# Nanobody design against a PTS EIIA type-4 domain-containing protein

The target is a PTS EIIA type-4 domain-containing protein from Bacillales.

Target sequence: MVRIIIATHGELAKSLIETAELIIGTNHQMSYFCMTKSKSGEVGKKELTELIYSDTLTDLVIFTDVYGGSVNNICSEILLSLPENETFHLVSGVNLPMILTTIMTSYNEDSLEAILTESIKEGRNGIKYINELVKGVV

Starting nanobody, numbered sequentially along the chain: EVQLQASGGGLVQAGGSLRLSCAASRSILAYLRTGWYRQAPGKQRELVASIEANGDTNYPDSVKGRFAISRDNAENTVYLQMNSLKPEDTAVYYCNTIRFSGSEFWGQGTQVTVSS

This is the structural model for those sequences.
């Protein structure tokens, strides 16, 4: 069982969860954080910290949007500040295949690292430039 | 890596029934589209049934009403119930699944032979 937080600028995180639920149904451990225009970095960090610590017994993955953006940086700061015996996993550049694969594989894998290796691979493999793919079709 | 095993084929008289099974090596079939295909000698592989993650099913006209696809999530298995079999249903039957990247995995086939 894996707990998933999607943390993005704007309302993207909420929309990603809603869309994932359309594809594979509900009843998965997902929550969102949305960094809105009026929210300061200090308030955002406080809210993310509270969300992260709301359940400390379940393995946690946080997916963010832009690598090195404010949301990713806040999550990175929290990760680096954790006590020696605590951790979570943090991945930037989220997309639907990555989220869906994480949910699907969370019931089969022993380690979150193995789950994320597959999820990142599926997220990358699902990105296609269709115009190039069809050039070879006669 | 997902491995699929199709089984349950055999020899049956026309009008008879068979139930094929597609078992996955990992617990994934509840989340992925699964399709059954068949290929007769000298013909192209054709879809005969599909089931989506949400449970929606689809069939071509040639088998509609005779074939039924179903899924058992607890056993990680997708079934194809084939009724009122005809000699033209004779083929090797394959299952596949499509991952979220769009990549397809194919199982080894199982032979179905319908005698007149």
């Amino acid at each position: 069982m894996v707990r998933i937080i999607i943390a993005t600028h704007g309302e993207l995180a909420k929309s990603l969860i809603e869309t994932a639920e359309l594809i594979i149904g509900t009843n998965h451990q997902m929550s969102y954080f949305c960094m809105t225009k009026s929210k300061s970095g200090e308030v955002g960090k406080k809210e993310l910290t509270e969300l992260i610590y709301s359940d400390t017994l379940t393995d946690l993955v946080i997916f963010t949007d832009v690598y090195g953006g404010s949301v990713n940086n806040i999550c990175s700061e929290i990760l680096l500040s954790l006590p020696e015996n605590e951790t979570f996993h943090l991945v930037s550049g989220v997309n639907l295949p990555m989220i869906l694969t994480t949910i699907m594989t969370s019931y089969n894998e022993d380690s979150l690292e193995a789950i994320l290796t597959e999820s990142i691979k599926e997220g990358r493999n699902g990105i296609k430039y269709i115009n190039e793919l069809v050039k070879g079709v006669v | 890596e997902v491995q699929l095993q199709a089984s349950g084929g055999g020899l049956v008289q026309a009008g008879g029934s068979l139930r094929l099974s597609c078992a996955a090596s990992r617990s994934i079939l509840a989340y992925l589209r699964t399709g059954w295909y068949r290929q007769a000698p000298g013909k192209q592989r054709e879809l005969v049934a599909s089931i989506e993650a949400n449970g929606d099913t689809n069939y071509p006209d040639s088998v509609k009403g005779r074939f039924a696809i179903s899924r058992d999530n607890a056993e990680n298995t997708v079934y194809l119930q084939m009724n009122s079999l005809k000699p033209e249903d004779t083929a090797v039957y394959y299952c596949n699944t499509i991952r979220f990247s769009g990549s397809e995995f194919w199982g080894q086939g199982t032979q179905v032979t319908v005698s007149s």

All structures and outcomes here are computed, so calling a design better or poorer reflects a prediction about its interface, with no affinity measured.

## Design 1

The nanobody receives Tyr31→Phe + Arg99→Thr. In CDR1, Tyr31 lies against target Ile24, Met104 and Tyr107, while Arg99 in CDR3 forms salt bridges with target Glu118 and Glu122.

The pair is predicted to be neutral, and the starting design remains the current lead. Thr99 hydrogen-bonds to target Glu122, but the nanobody shifts, leaving Phe31 without a steady partner and pulling binder Ile28 and Leu32 off target Met104. New salt bridges, from binder Glu1 to target Lys121 and binder Arg26 to target Glu118, may offset these losses.

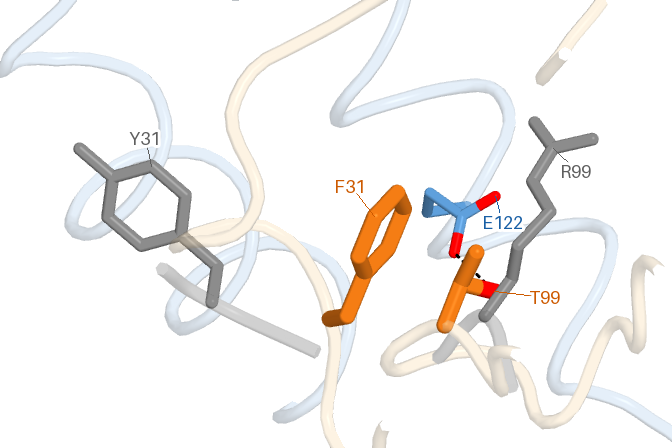
Tyr31→Phe + Arg99→Thr near target Glu122, with the old binder laid onto the new pose, old side chains gray, new ones orange and target residues blue. The close-ups each come from a single predicted structure, whose polar contacts are dashed; a bond that most other predictions lack is treated as absent in the text.

## Design 2

Ser27→Glu + Tyr31→Ile + Arg99→Leu alters both loops. Ser27 only grazes target Met104 and Asn108, whereas Tyr31 covers a largely hydrophobic surface and Arg99 pairs with the target's glutamates.

This is a far poorer predicted binder, with no reliable placement on the target. Leucine can form neither a salt bridge nor a side-chain hydrogen bond with target Glu122, which may contribute, although the edits cannot be separated.

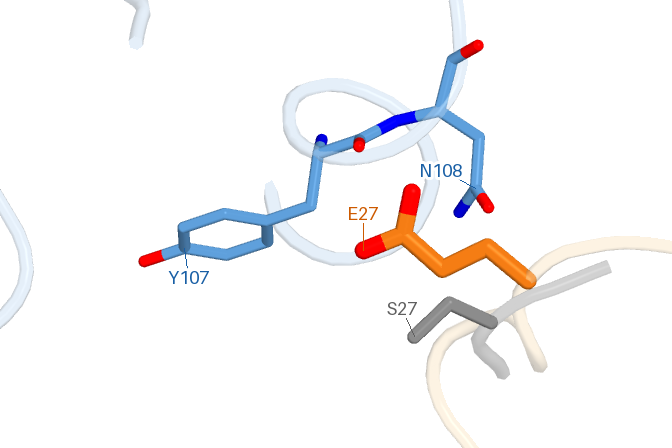
Ser27→Glu near target Tyr107 and Asn108, with the variant laid onto the earlier pose.

## Design 3

Arg99→Lys + Phe100→His changes neighbouring CDR3 residues. Beside the salt-bridging Arg99, binder Phe100 rests on a patch formed by target Ile24, Pro97, Leu100, Thr101 and Met104.

The design ranks worse, and its binding mode is uncertain. Lysine preserves the positive charge, so suspicion falls more on histidine, whose smaller, polar ring should suit a hydrophobic patch less well.

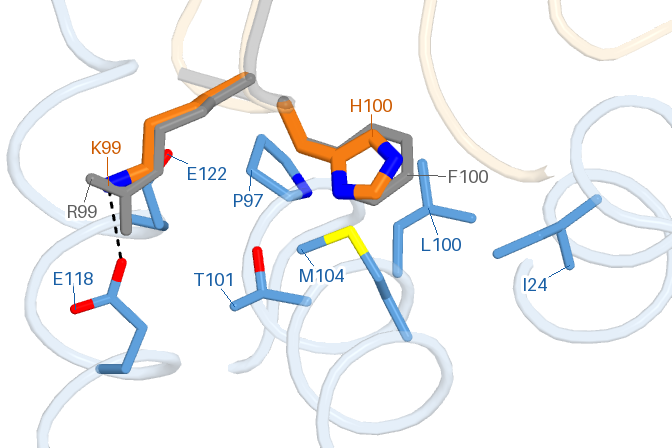
Arg99→Lys + Phe100→His with target Ile24, Pro97, Leu100, Met104, Glu118 and Glu122.

## Design 4

Ser27→Val + Arg99→Ser + Phe100→Asn replaces a residue at the rim of the interface, the arginine facing target Glu118 and Glu122, and the ring on the hydrophobic patch.

Predicted affinity is much lower, and no dependable complex emerges. Asparagine would put a polar amide against nonpolar side chains just as the neighbouring salt bridges disappear, a plausible double cost.

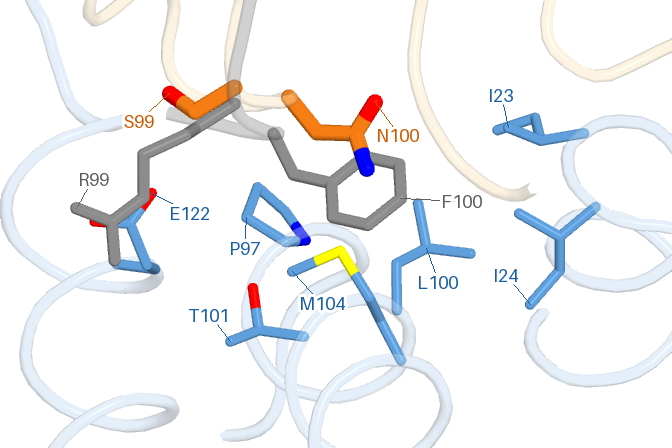
Arg99→Ser + Phe100→Asn laid onto the earlier pose, near target Ile24, Pro97, Leu100, Met104 and Glu122.

## Design 5

In Ser27→Arg + Phe100→Met, the serine that brushes target Asn108 becomes long and charged, and the ring beside target Pro97 and Leu100 becomes a flexible chain.

The combination is predicted to be deleterious, and the nanobody's position is poorly defined. Methionine is hydrophobic, so the patch may also require a flat, rigid shape, unless Arg27 is responsible.

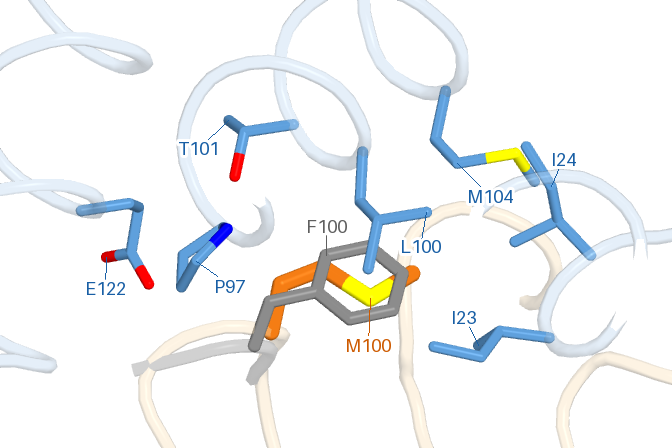
Phe100→Met among target Ile23, Ile24, Pro97, Leu100, Thr101 and Met104.

## Design 6

Tyr31→Asp + Phe100→Leu exchanges two aromatic residues, both of which touch target Ile24 and Met104.

The result ranks far worse and yields no trustworthy structure of the complex. Aspartate probably pays to shed water beside this nonpolar surface, while leucine offers less area than the ring it replaces.

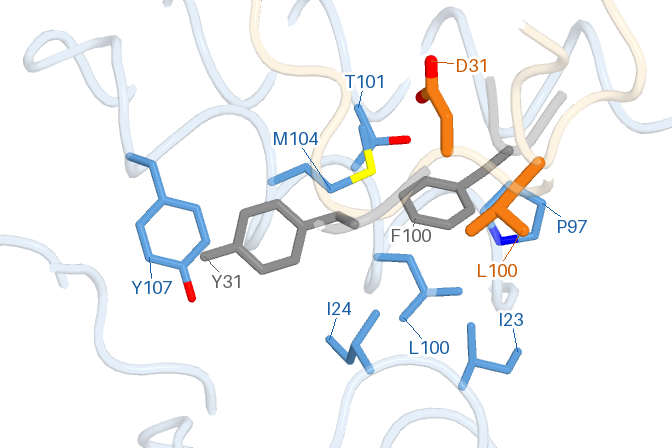
Tyr31→Asp + Phe100→Leu near target Ile24, Leu100, Met104 and Tyr107.

## Design 7

Ser27→Pro + Tyr31→Asp + Phe100→Met edits the same aromatic pair over target Ile24 and Met104, along with the lightly engaged CDR1 serine.

Together these edits are predicted to be very harmful. With no credible placement to inspect, the loss of both rings is a likely explanation, and proline may also constrain CDR1 unfavorably.

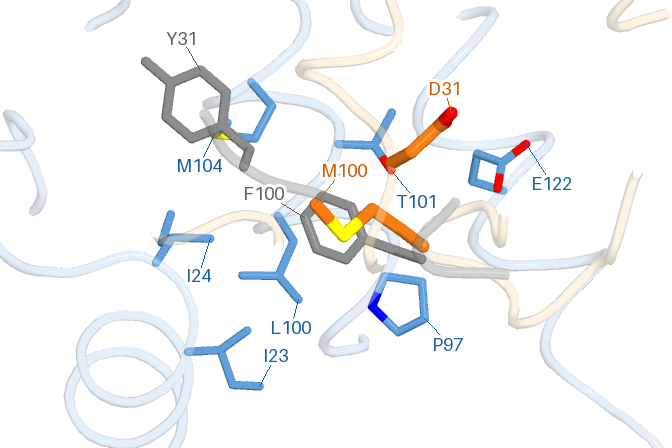
Tyr31→Asp + Phe100→Met near target Ile24, Pro97, Leu100 and Met104.

## Design 8

Tyr31→Gln + Phe100→Leu + Ser101→Thr extends the changes beyond the two rings. Binder Ser101 hydrogen-bonds to target Glu122 through both backbone and side chain, and sits against target Asn125.

The design is a much poorer predicted binder and is not placed with confidence. Threonine retains a hydroxyl, but its extra methyl could crowd the target, adding to the likely cost of removing the rings.

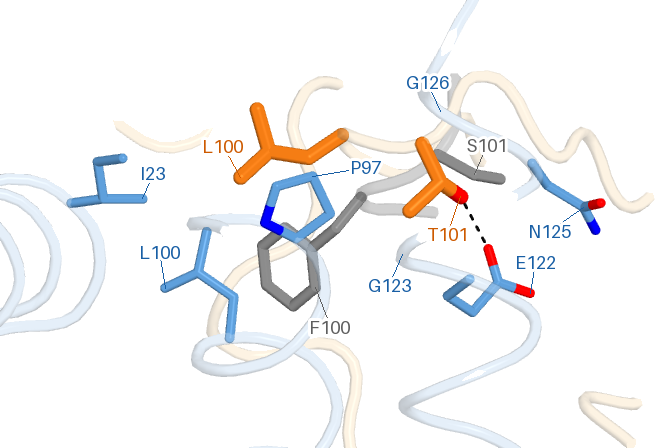
Phe100→Leu + Ser101→Thr near target Pro97, Leu100, Glu122, Asn125 and Gly126.

## Design 9

The edits are Arg26→Ser + Ser101→Asn. Arg26 in CDR1 leans on target Asn108, and Ser101 lies against target Glu122 and Asn125.

Predicted affinity is far lower, and the modelled arrangement is unreliable even though both aromatic residues remain. There may be little room at binder position 101, though losing Arg26 could matter as well.

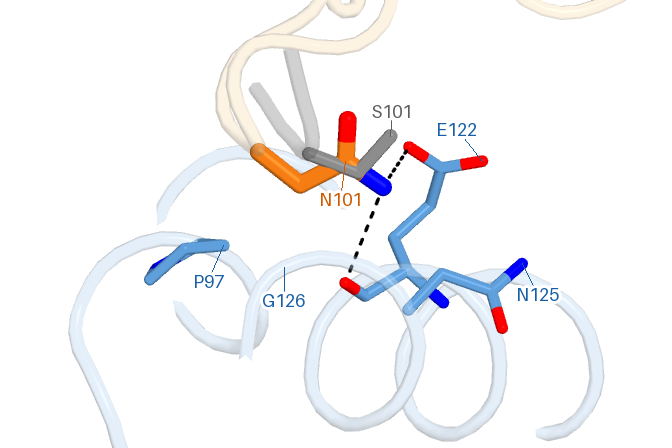
Ser101→Asn beside target Pro97, Glu122, Asn125 and Gly126.

## Design 10

Arg99→Thr + Ser101→Gly shortens the residues flanking binder Phe100. Both contact target Glu122, the arginine through a salt bridge and the serine through hydrogen bonds.

The design ranks better and becomes the current lead, so both edits are carried forward. Thr99 hydrogen-bonds to target Glu122, and Gly101 keeps the backbone hydrogen bond to it. The Arg99 salt bridges thus appear dispensable, but the thinner set of contacts does not itself explain the gain. Glycine may let the loop settle more comfortably against the target helix.

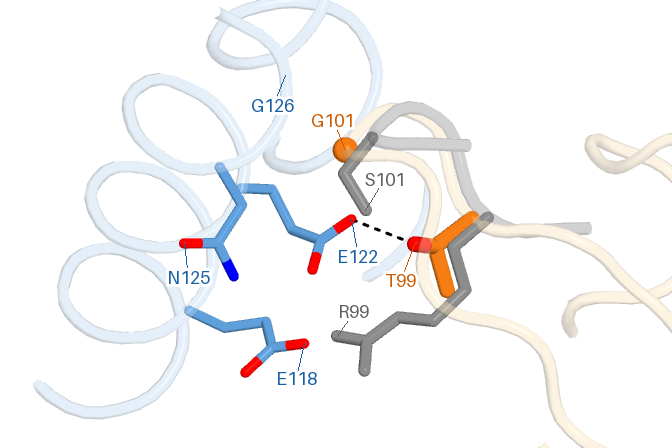
Arg99→Thr + Ser101→Gly with target Glu118, Glu122, Asn125 and Gly126.

## Design 11

Arg26→Asp + Ile28→Leu + Gly101→Gln is applied to the current lead. Here Arg26 forms a salt bridge with target Asp110, Ile28 touches target Met104, and the Gly101 backbone bonds to target Glu122.

The set is predicted to be strongly deleterious, with no well-supported binding mode. Asp26 would face a like charge, and glutamine adds bulk where the loop runs close to the target. Either could be responsible.

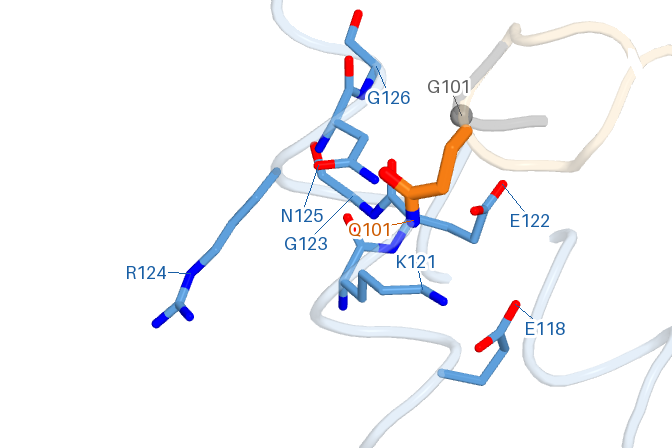
Gly101→Gln laid onto the earlier pose, near target Lys121, Glu122, Asn125 and Gly126.

## Design 12

Phe100→Leu + Gly101→Ser replaces the ring on the target's hydrophobic patch and restores the original serine beside target Glu122.

This variant ranks far worse, and where it would sit is unclear. Since the starting design accommodates Ser101, leucine is the likelier main cause, although neither edit is tested alone.

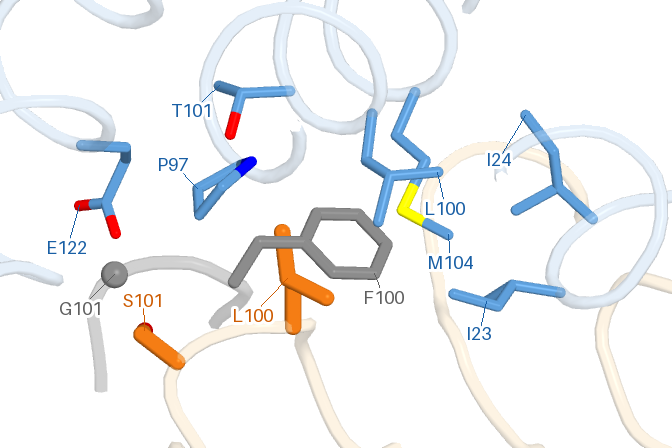
Phe100→Leu + Gly101→Ser near target Ile24, Pro97, Leu100, Met104 and Glu122.

## Design 13

Ala30→Thr + Ala53→Ile + Ser103→Arg enlarges a small residue in each CDR. Ala30 has no lasting target contact, Ala53 touches target Ile24, and Ser103 only skims target Glu122.

The design is a better predicted binder, and all three edits pass into the current lead. Thr30 meets target Met104 and Thr105, and Ile53 spreads over target Ile23, Ile24 and Met104. Arg103 forms salt bridges with target Glu118 and Glu122 and lies along target Lys121 and Asn125, despite sharing the lysine's charge. The Gly101 backbone gains hydrogen bonds to target Asn125 and Gly126, while binder Ile28 and Tyr31 lose contacts. Broader hydrophobic coverage and renewed charge pairing probably contribute, in unknown shares.

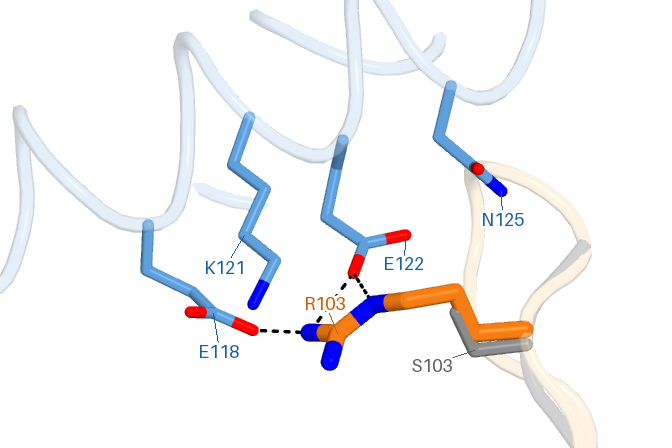
Ser103→Arg with target Glu118, Lys121, Glu122 and Asn125.

## Design 14

Arg26→Lys + Phe100→Leu + Gly101→Ser edits three engaged residues. Arg26 pairs with target Asp110, Phe100 covers target Pro97, Leu100, Thr101 and Met104, and the Gly101 backbone bonds to target Glu122, Asn125 and Gly126.

Predicted affinity is much lower. The nanobody moves, and Lys26 finds no steady partner. Binder Leu100 still reaches target Pro97 and Leu100 but misses Thr101 and Met104. Ser101 bonds to target Glu122 yet lacks the backbone bonds to Asn125 and Gly126. New contacts from binder Asn73 and Asn76 around target Asn108 apparently cannot compensate, suggesting that the ring and glycine help seat CDR3.

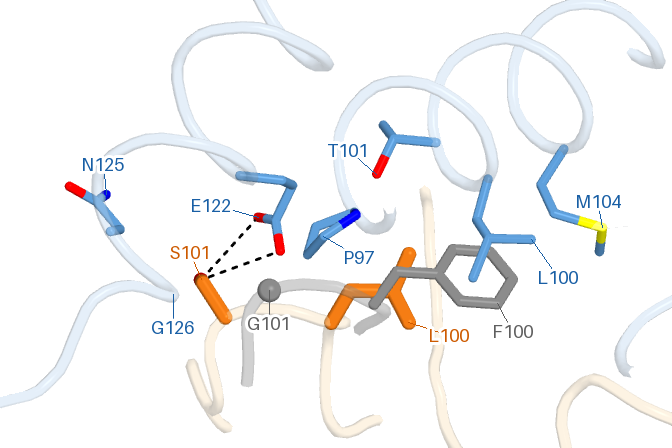
Phe100→Leu + Gly101→Ser with target Pro97, Leu100, Met104, Glu122, Asn125 and Gly126.

## Design 15

The nanobody receives Ile53→Val + Thr99→Leu + Gly102→Asp. Ile53 lies on target Ile23, Ile24 and Met104, Thr99 hydrogen-bonds to target Glu122, and Gly102 makes glancing contact with target Glu122 and Asn125.

The edits are predicted to be very harmful, leaving the complex ill-defined. Each has a plausible cost: valine has less reach, leucine lacks the hydroxyl, and aspartate brings negative charge near a glutamate.

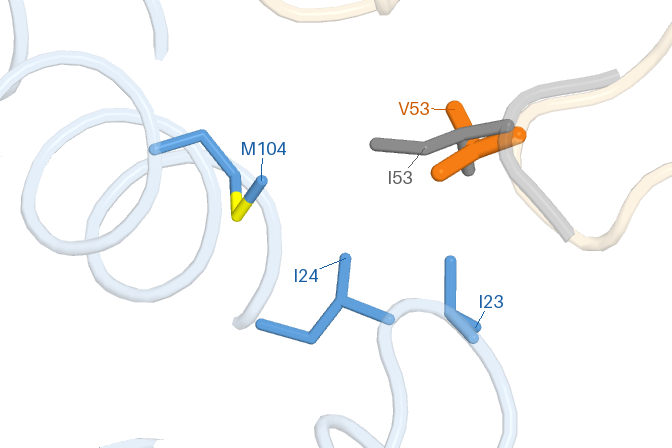
Ile53→Val laid onto the earlier pose, beside target Ile23, Ile24 and Met104.

## Design 16

Tyr31→Phe + Thr34→Leu + Glu52→Met makes CDR1 and CDR2 more hydrophobic. None of these residues consistently touches the target in the current lead.

The combination is predicted to be beneficial and is retained. The new side chains also make no steady target contact, but binder Arg26 switches its salt bridge from target Asp110 to Glu118, and Ser27 hydrogen-bonds to target Asn108. Direct contacts do not explain the gain, which may come from altered packing within the loops.

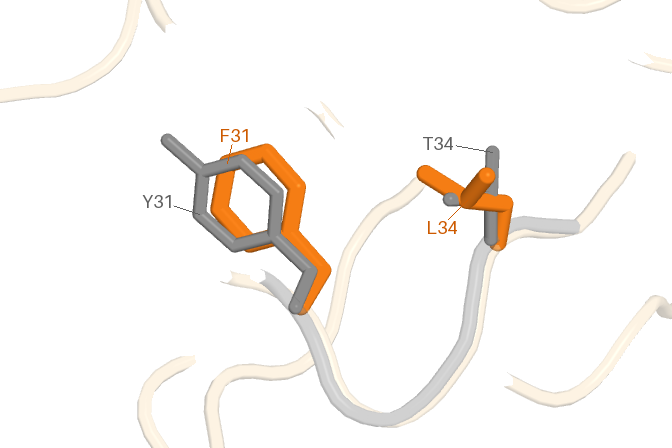
Tyr31→Phe + Thr34→Leu, with no target residue close enough to be drawn.

## What the predictions favor

Design 16 is the best overall and ranks far better than the start, although its predicted interface is only moderately confident. It carries Ala30→Thr + Tyr31→Phe + Thr34→Leu + Glu52→Met + Ala53→Ile + Arg99→Thr + Ser101→Gly + Ser103→Arg.

Final sequence: EVQLQASGGGLVQAGGSLRLSCAASRSILTFLRLGWYRQAPGKQRELVASIMINGDTNYPDSVKGRFAISRDNAENTVYLQMNSLKPEDTAVYYCNTITFGGREFWGQGTQVTVSS

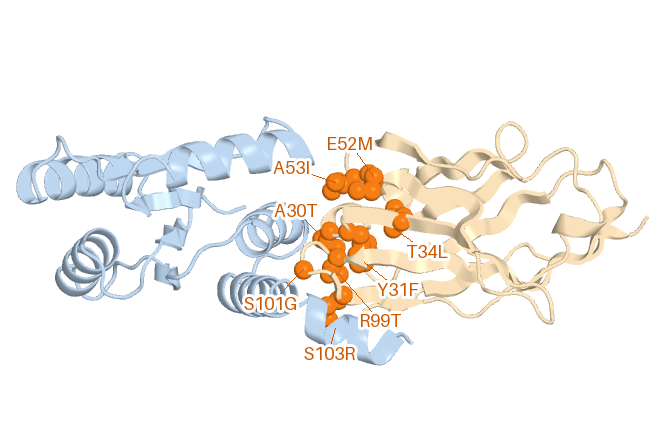
The final complex, with the target pale blue, the binder pale orange and side chains that differ from the start as orange spheres.

Because edits always come in groups, preferences at single positions are inferences. On the target's hydrophobic patch, the predictions favor binder Phe100 against target Leu100 and Met104, with Ile53 covering target Ile23. Along the neighbouring polar surface, they favor Thr99 for its hydrogen bond to target Glu122, Gly101 for backbone bonds to target Glu122, Asn125 and Gly126, and Arg103 for salt bridges to target Glu118 and Glu122. In CDR1, they favor Arg26 near an acidic target residue, Ser27 bonding to target Asn108, and an aromatic residue at position 31, even though it ends without direct contact.

The changes to avoid are those found only in poorer predicted binders: histidine, asparagine, methionine or leucine in place of Phe100, anything larger than serine at binder position 101, leucine at 99, a non-aromatic residue at 31, and acidic residues at 26 or 102 near the target's own negative charges.